# Reading a nanobody interface with a HIRAN domain

The surface this nanobody covers on its target, a HIRAN domain-containing protein, is made of strands, loops and the edge of a helix, mixing nonpolar patches with charged side chains. All structures and binding effects here are computed from modelled interfaces, and none is measured.

Target sequence: MSQMRTYIVGSVHHKGAREAIADLRTDEVLTLRREPHNQYDRNAVAVYDACGQMLGYIPRQDAPAVAKVLDLKLPAVAKCRAKGTTSVEINWETKQYEQQP

Starting nanobody: QVQLQESGGGLVQAGGSLRLSCAASGRTDSILAMGWFRQAPGKEREFVAAISWSRGSTNYADSVKGRFTISRDNAKNTVYLQMNSLKPEDTAVYYCAAVVLTPRSVTDKYWGQGTQVTVSS

Folding the sequences together gives this model.
């Protein structure tokens, strides 16, 4: 298992996102969706709550690593790290054949 | 494994109402959200409504906002869809869905078998 701590950006641009984030609970599971054709970032990763509410995006500096995990189809789970915040923890399985220490 | 059983579908006149129910059984302790999708003949399955299991927040497709209400009963592991002011365009097979956390911390989606809703003009 590998892990990244990151956060949600761009929530102001999505209807209902700030209200939904304010209601998140610690350890609430979030959904990641790849947007490879996003005109602003080919590595874009959208973040949704479990009900399909758009919350925002993984920030540009973290998006390449997360996009790679998703493009490789590795099982990954995102969770809210702290109640009412944009703080996110992402955990995924690592393919051993592609890793040298 | 989670099993989902829908009920409450049927034939109704335009302007009428129906209430769908979906009961979850099996490993229900890992349910994160439940909801409804629908599929009309020749169309792709589309989202209708969902409710989070922990905090009860809801999400609706624009086409049903103000007419449909989703609710839950966590003790019975059941979700309900109250459908008011039904239109012929609402005719579809309605599928219950559950989003669950698997033992490996990977989320999966489970589907019911569907219940037919037919709205006559």
């Amino acid at each position: 298992m590998s892990q990244m701590r990151t956060y949600i950006v761009g929530s102001v641009h999505h209807k209902g996102a700030r209200e939904a984030i304010a209601d998140l609970r610690t350890d609430e599971v979030l959904t990641l969706r790849r947007e490879p054709h996003n005109q602003y970032d080919r590595n874009a990763v959208a973040v949704y709550d479990a009900c399909g509410q758009m919350l925002g995006y993984i920030p540009r500096q973290d998006a390449p690593a997360v996009a790679k995990v998703l493009d490789l189809k590795l099982p990954a789970v995102a969770k809210c790290r702290a109640k009412g915040t944009t703080s996110v923890e992402i955990n995924w399985e690592t393919k051993q054949y592609e890793q040298q220490p | 494994q989670v099993q989902l059983q829908e009920s409450g579908g049927g034939l109704v006149q335009a302007g009428g109402s129906l209430r769908l129910s979906c009961a979850a059984s099996g490993r229900t302790d890992s349910i994160l959200a439940m909801g409804w999708f629908r599929q009309a003949p020749g169309k792709e399955r589309e989202f209708v409504a969902a409710i989070s299991w922990s905090r009860g927040s809801t999400n609706y497709a624009d086409s049903v906002k103000g007419r449909f209400t989703i609710s839950r009963d966590n003790a019975k592991n059941t979700v309900y869809l109250q459908m008011n002011s039904l239109k012929p365009e609402d005719t579809a097979v309605y599928y219950c869905a559950a989003v669950v956390l698997t033992p490996r911390s990977v989320t999966d989606k489970y589907w019911g078998q569907g219940t037919q809703v037919t709205v006559s003009s």

Residues are numbered sequentially along each chain, without an antibody numbering scheme. Every edit is in the binder and is made on the best design so far.

## Trial 1

A colleague expects p.Asn59Leu to weaken binding relative to the starting design. Do the predictions agree?

Result: No, predicted binding is stronger, and the edit is kept. In CDR2, Asn59 hydrogen-bonds to the backbone of the target's Cys51, whereas leucine lies against Cys51, Gly52 and Gln53. The binder's Asp62 also gains a salt bridge to the target's Lys15. Broad nonpolar contact seems to suit this loop better than the hydrogen bond.

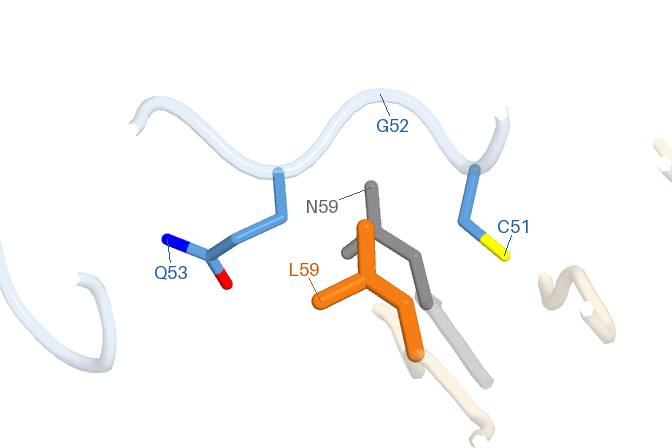
The p.Asn59Leu edit beside target Cys51, Gly52 and Gln53, with the old side chain gray, the new one orange and target residues blue. The close-ups each come from a single predicted structure, whose polar contacts are dashed; only those that persist from model to model count as bonds in the text.

## Trial 2

Is p.Arg55Lys predicted to bind less well than the best design so far?

Result: No, it is predicted to bind better and carries forward. Arg55 in CDR2 forms salt bridges with the target's Glu28 and Asp49. Lysine pairs with Glu28 and Asp23 instead, hydrogen-bonds to the Asp23 backbone and still rests against Arg25. Its compact charged tip may fit this acidic site better. The binder's Ser57 gains a hydrogen bond to Asp23, while its Ser54 loses one to Arg25.

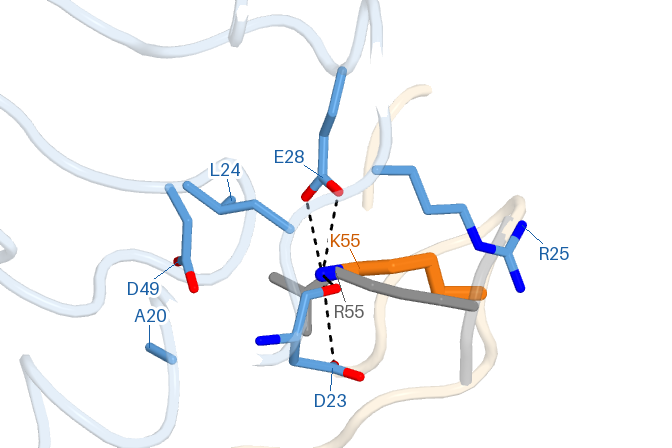
The p.Arg55Lys edit among target Asp23, Arg25, Glu28 and Asp49.

## Trial 3

Should p.Ser52Asn/p.Thr107Ile go into an affinity-maturation round?

Result: Yes, the pair boosts predicted binding and is adopted. In CDR2, Ser52 only grazes the target's Cys51, while asparagine hydrogen-bonds to Glu28. In CDR3, Thr107 skims the target's Thr31, while the more hydrophobic isoleucine settles on Val29 and Thr31, although the binder's Leu101 loosens from Val29. Either edit could be responsible.

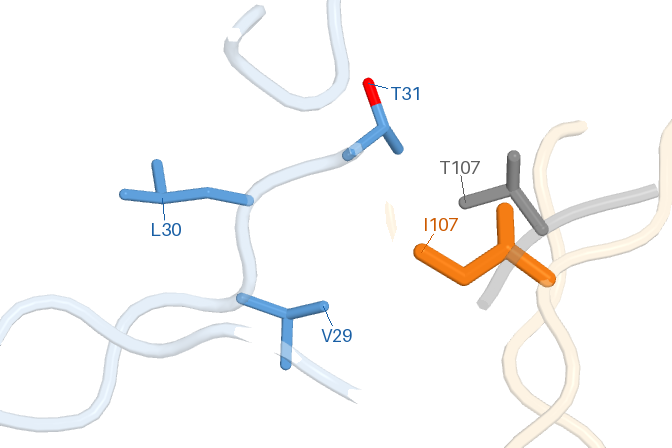
The p.Thr107Ile edit beside target Val29, Leu30 and Thr31.

## Trial 4

Rank p.Ser57Ala against the best design so far: which is expected to bind more strongly?

Result: The existing design leads in predicted binding, so Ser57 stays. Both side chains at this CDR2 position merely brush the target's Asp23 and Cys51, leaving the drop unexplained. The hydroxyl's hydrogen bond to Asp23 in trial 2 hints at an intermittent role.

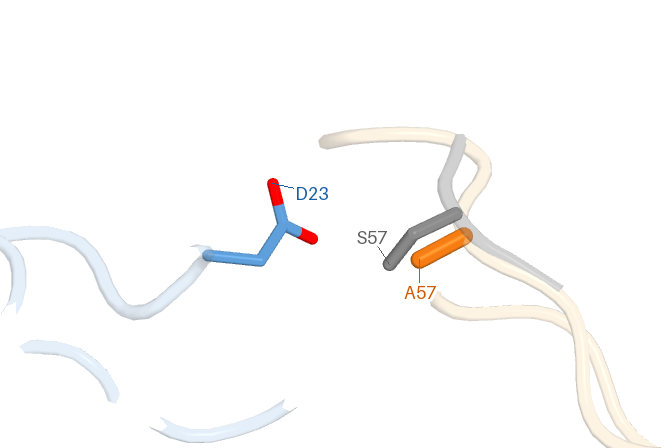
The p.Ser57Ala edit near target Asp23.

## Trial 5

How would binding shift with p.Ala50Val/p.Val99Ile?

Result: It is predicted to weaken sharply, and the pair is dropped. CDR2 position 50 still meets the target's Cys51, and CDR3 position 99 still hardly reaches the target's Ala50. Elsewhere, the binder's Ala33 leaves Cys51, Leu59 leaves Gln53, and Asp62 loses its bridge to Lys15. Added bulk at either position may push the surfaces apart.

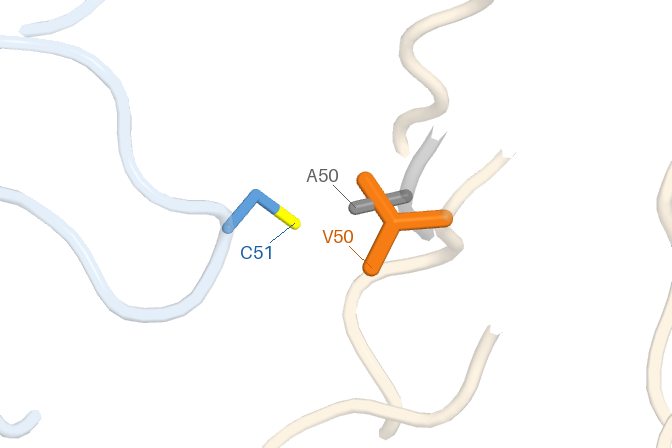
The p.Ala50Val edit beside target Cys51.

## Trial 6

Is p.Ser105Tyr worse in predicted binding than the best design so far?

Result: No, predicted binding is about equal, and the edit is not adopted. Ser105 in CDR3 touches the target's Val77. Tyrosine spreads over Met1, Pro75, Ala76, Val77, Asn91 and Trp92, and its backbone hydrogen-bonds to that of Ala76. The contacts do not explain why this wider coverage brings no gain.

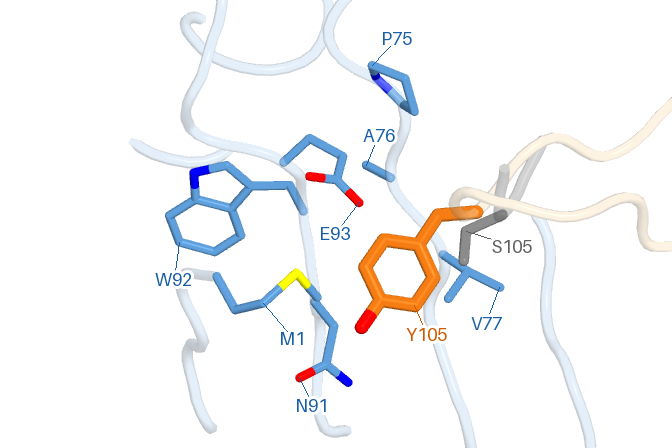
The p.Ser105Tyr edit among target Pro75, Ala76, Val77, Asn91 and Trp92.

## Trial 7

A colleague thinks p.Ala33Thr/p.Ala50Phe/p.Lys55Ser will bind more poorly than the best design so far. Do the predictions agree?

Result: Yes, predicted binding is far poorer, and the edits are discarded. No reliable docked arrangement emerges. Beforehand, the binder's Ala33 in CDR1 and its Ala50 both sit against the target's Cys51. Larger residues may crowd that spot, while serine removes the charge that pairs with the target's Asp23 and Glu28.

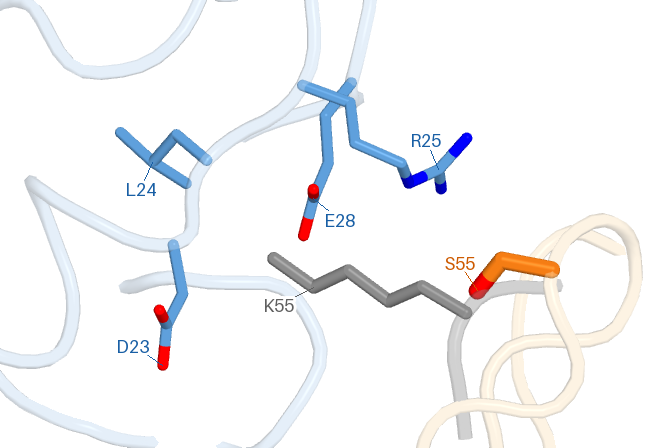
The p.Lys55Ser edit with target Asp23, Arg25 and Glu28.

## Trial 8

Is p.Ala50Val/p.Lys55Phe/p.Arg104Ser predicted to bind less well than the best design so far?

Result: Yes, predicted binding is much weaker, so none is kept. The model cannot place the binder with confidence. Phenylalanine cannot replace the salt bridges of Lys55, serine cannot replace the one from CDR3 Arg104 to the target's Glu93, and valine adds bulk against the target's Cys51. Their separate costs are unknown.

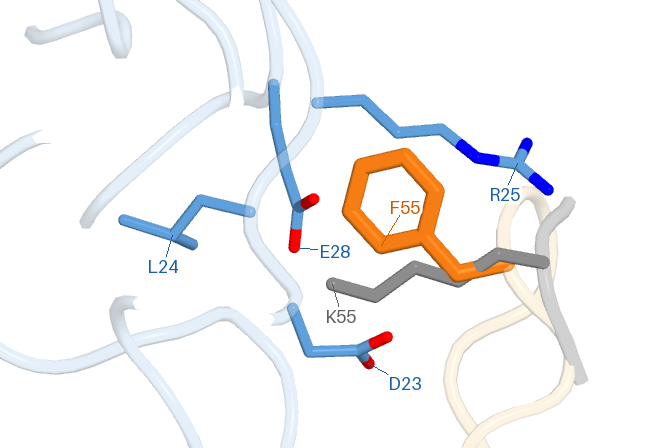
The p.Lys55Phe edit, laid onto the earlier design's pose, near target Asp23, Arg25 and Glu28.

## Trial 9

Should p.Pro103Glu/p.Arg104Lys/p.Ser105Tyr go into an affinity-maturation round?

Result: Yes, predicted binding improves, and all these CDR3 edits carry forward. Position 103 has no lasting target contact before or after. Lys104 gives up the bridge to the target's Glu93 and just brushes Val77. Tyr105 extends serine's contact with Val77 to Pro75, Ala76, Asn91, Trp92 and Glu93, bonding backbone to backbone with Ala76. The binder's Ile107 now reaches Val77 too. Tyrosine alone is neutral in trial 6, so its altered neighbors may help it settle, or may contribute on their own.

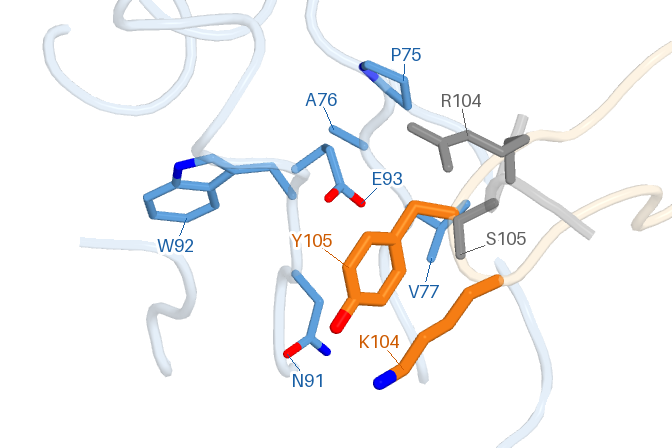
The p.Arg104Lys/p.Ser105Tyr edits near target Pro75, Val77, Trp92 and Glu93.

## Trial 10

Rank p.Ala50Leu/p.Ile51Met/p.Tyr105Ile against the best design so far: which is expected to bind more strongly?

Result: The existing design is predicted to be far stronger and stays. The variant has no dependable placement. Leucine may crowd the target's Cys51, which the binder's Ile51 in CDR2 only grazes, and isoleucine lacks the flat ring that Tyr105 lays near the target's Pro75 and Trp92. No single edit can be blamed.

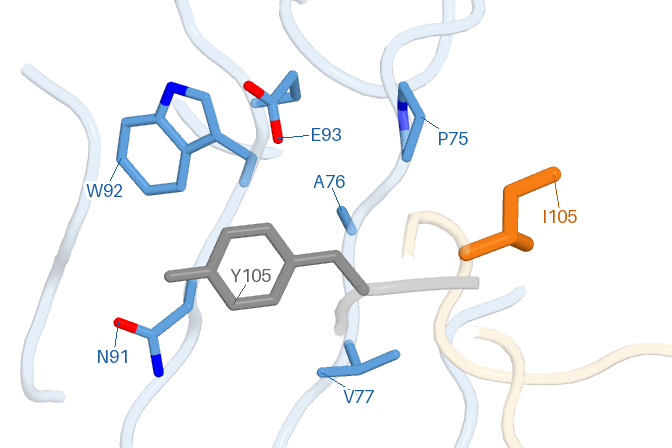
The p.Tyr105Ile edit, laid onto the earlier design's pose, near target Pro75, Val77 and Trp92.

## Trial 11

How would binding shift with p.Ala50Met/p.Tyr105Asp/p.Ile107Asn?

Result: It is predicted to fall steeply, and the set is rejected. The binder's position becomes uncertain. Methionine enlarges the residue facing the target's Cys51, aspartate brings negative charge near its Glu93, and polar asparagine replaces the isoleucine covering its Val29, Thr31 and Val77. Any of these could contribute.

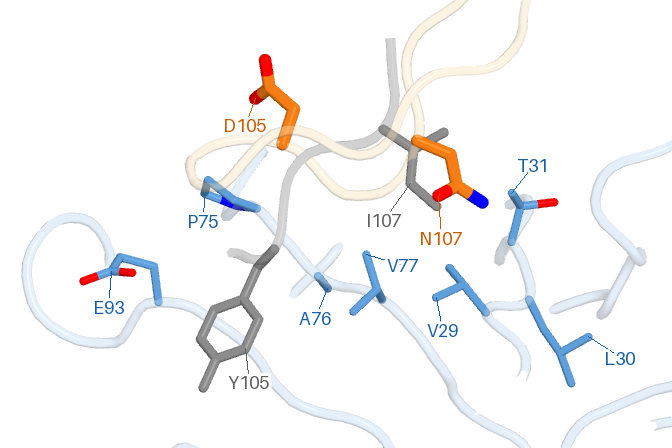
The p.Tyr105Asp/p.Ile107Asn edits, laid onto the earlier design's pose, near target Val29, Thr31, Val77 and Glu93.

## Trial 12

Is p.Leu101Phe/p.Ile107Asn worse in predicted binding than the best design so far?

Result: Yes, predicted binding is worse, and neither edit is kept. In CDR3, Phe101 presses on the target's Val29 and Val77, which leucine only skims. However, Asn107 loses isoleucine's close fit to Val29, Thr31 and Val77, and the binder's Tyr105 loses its Ala76 hydrogen bond and its contact with Asn91 and Trp92. Either edit may unseat the loop.

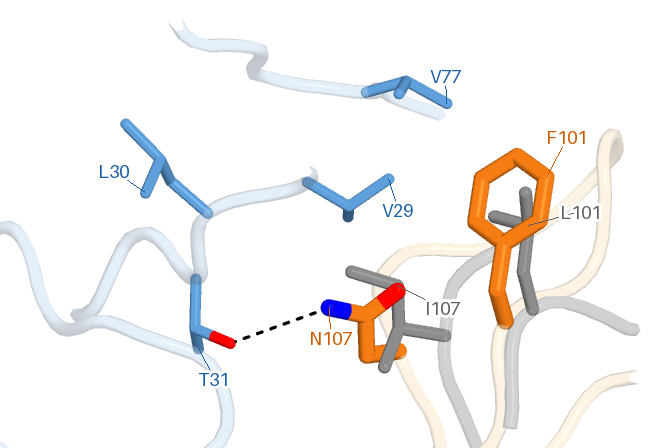
The p.Leu101Phe/p.Ile107Asn edits beside target Val29, Thr31 and Val77.

## Trial 13

A colleague expects p.Leu59Gly to bind more poorly than the best design so far. Do the predictions agree?

Result: Yes, predicted binding declines, so leucine stays. With no side chain, glycine lets go of the target's Cys51, Gly52 and Gln53, and a regained hydrogen bond from the binder's Ser57 to Asp23 does not compensate. As in trial 1, covering this loop appears to matter.

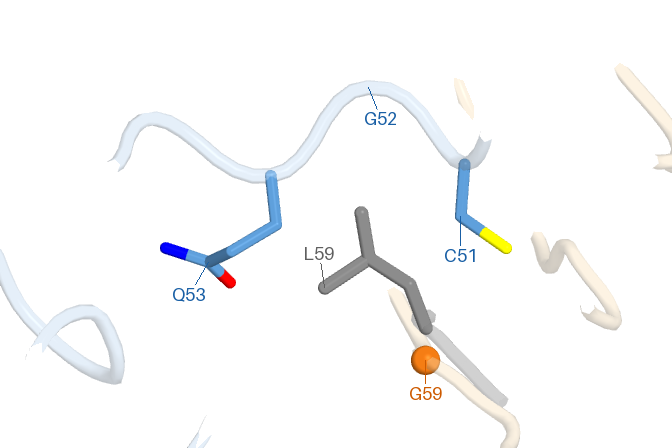
The p.Leu59Gly edit beside target Cys51, Gly52 and Gln53.

## Trial 14

Is p.Lys55Asp predicted to bind less well than the best design so far?

Result: Yes, predicted binding is far weaker, and lysine stays. No convincing complex is modelled. Aspartate puts a negative charge where lysine pairs with the target's Asp23 and Glu28, probably turning attraction into repulsion. This edit alone suffices to unsettle the modelled interface.

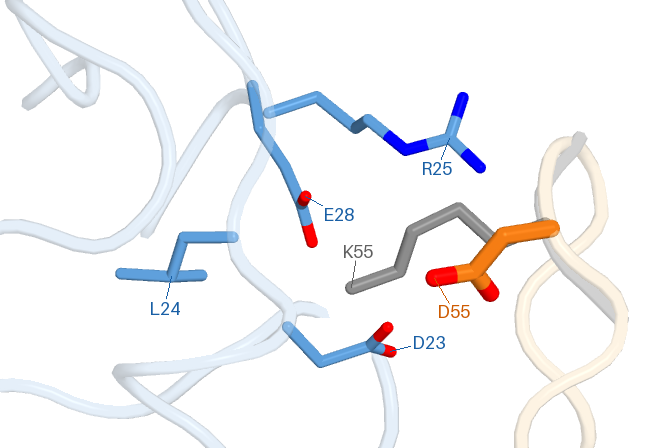
The p.Lys55Asp edit, laid onto the earlier design's pose, near target Asp23, Arg25 and Glu28.

## Trial 15

Should p.Tyr105Asp go into an affinity-maturation round?

Result: No, it undermines predicted binding and is left out. Of tyrosine's partners on the target, aspartate keeps only Val77, and the backbone bond to Ala76 disappears. The binder's Ile107 also slips off Val77. A short acid probably suits neither this partly nonpolar patch nor the target's nearby Glu93.

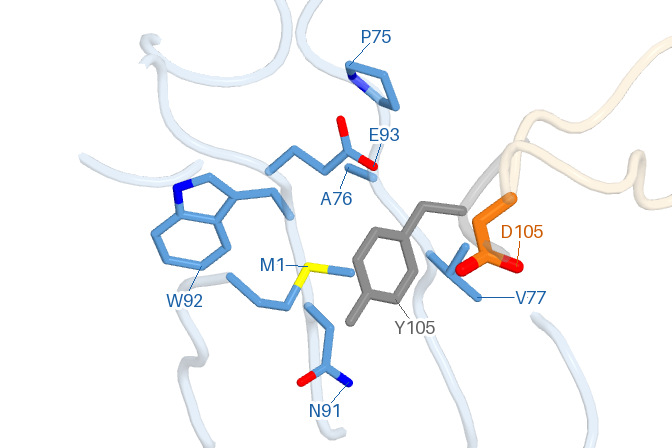
The p.Tyr105Asp edit near target Ala76, Val77, Trp92 and Glu93.

## Trial 16

Rank p.Leu59Asn/p.Tyr105Thr against the best design so far: which is expected to bind more strongly?

Result: The existing design binds better in the model and is retained. Asn59 trades leucine's coverage for the original hydrogen bond to the target's Cys51, and the binder's Ala33 loses touch with Cys51. Thr105 leaves the target's Val77 but keeps Pro75, Asn91, Trp92 and the Ala76 backbone bond, adding contact with Met1 and a hydrogen bond to Glu93. Trial 1 makes position 59 a plausible cause, though threonine is not tested alone.

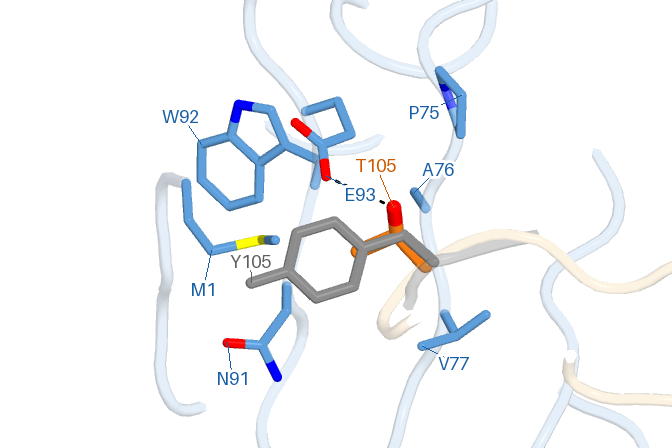
The p.Tyr105Thr edit among target Met1, Pro75, Ala76, Trp92 and Glu93.

## Trial 17

How would binding shift with p.Ala33Met/p.Val99Gly?

Result: It is predicted to weaken greatly, and the pair is set aside. The model finds no trustworthy fit. Methionine may be too long where the binder's Ala33 meets the target's Ala50 and Cys51. Val99 hardly touches the target, but glycine there could loosen the base of CDR3.

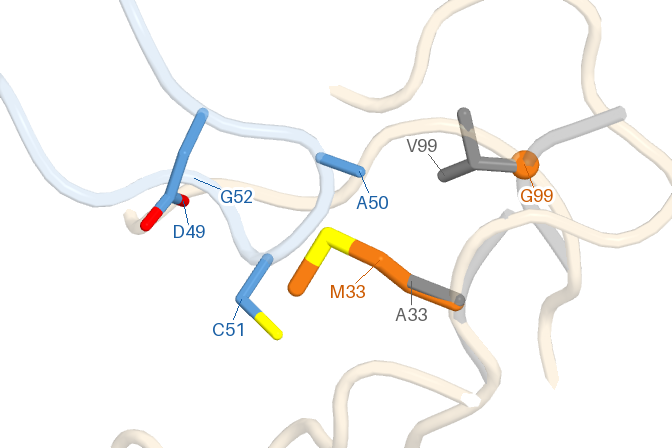
The p.Ala33Met/p.Val99Gly edits, laid onto the earlier design's pose, near target Ala50 and Cys51.

## Trial 18

Is p.Lys55Arg/p.Tyr105Ser worse in predicted binding than the best design so far?

Result: Yes, predicted binding is far worse, and both reversions are rejected. Arginine bridges to the target's Glu28 and Asp49, giving up lysine's bonds to Asp23, while the binder's Ser54 regains its bond to Arg25. Ser105 keeps only the backbone bond to the target's Ala76, and Ile107 leaves Val77. Trial 2 already disfavors arginine, and the large drop suggests that tyrosine may matter more here than in trial 6.

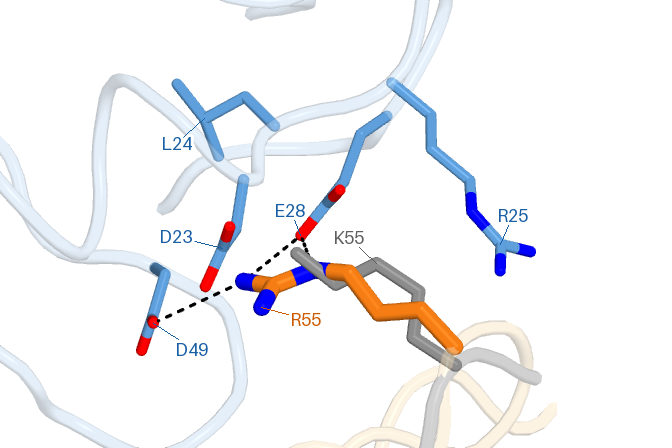
The p.Lys55Arg edit among target Asp23, Arg25, Glu28 and Asp49.

## The overall best design

The design from trial 9 is the best, with far stronger predicted binding than the start and a confidently modelled interface. It carries p.Ser52Asn/p.Arg55Lys/p.Asn59Leu/p.Pro103Glu/p.Arg104Lys/p.Ser105Tyr/p.Thr107Ile.

Final nanobody: QVQLQESGGGLVQAGGSLRLSCAASGRTDSILAMGWFRQAPGKEREFVAAINWSKGSTLYADSVKGRFTISRDNAKNTVYLQMNSLKPEDTAVYYCAAVVLTEKYVIDKYWGQGTQVTVSS

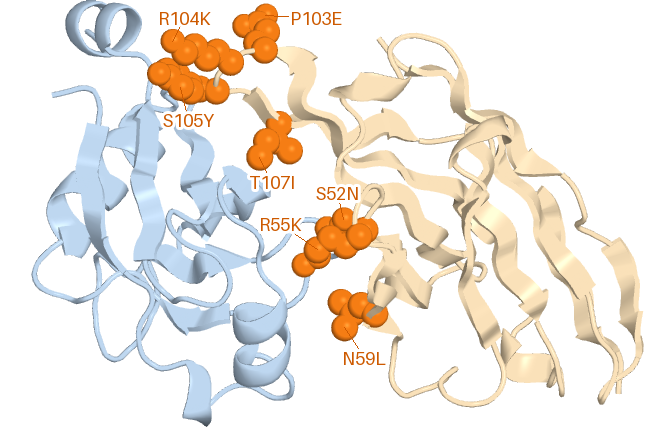
The whole final complex, with the target pale blue, the binder pale orange and side chains that differ from the start as orange spheres.

## What this target wants

In CDR2, the predictions favor lysine at binder position 55, facing the target's Asp23 and Glu28, and leucine at 59, covering its loop from Cys51 to Gln53. Single edits support both, along with serine over alanine at 57. Asn52 adds a hydrogen bond to the target's Glu28, though its benefit is never isolated.

In CDR3, they favor Ile107 over the target's Val29, Thr31 and Val77, and Tyr105 on the patch around its Pro75 and Trp92, accompanied by the binder's Glu103 and Lys104. These gains all arrive in combinations.

The predictions disfavor acids at binder positions 55 and 105, and loss of the side chain at 59. They also suggest keeping a nonpolar residue at 107 and small alanines at 33 and 50, since every variant enlarging either alanine fares far worse, although always with other edits present.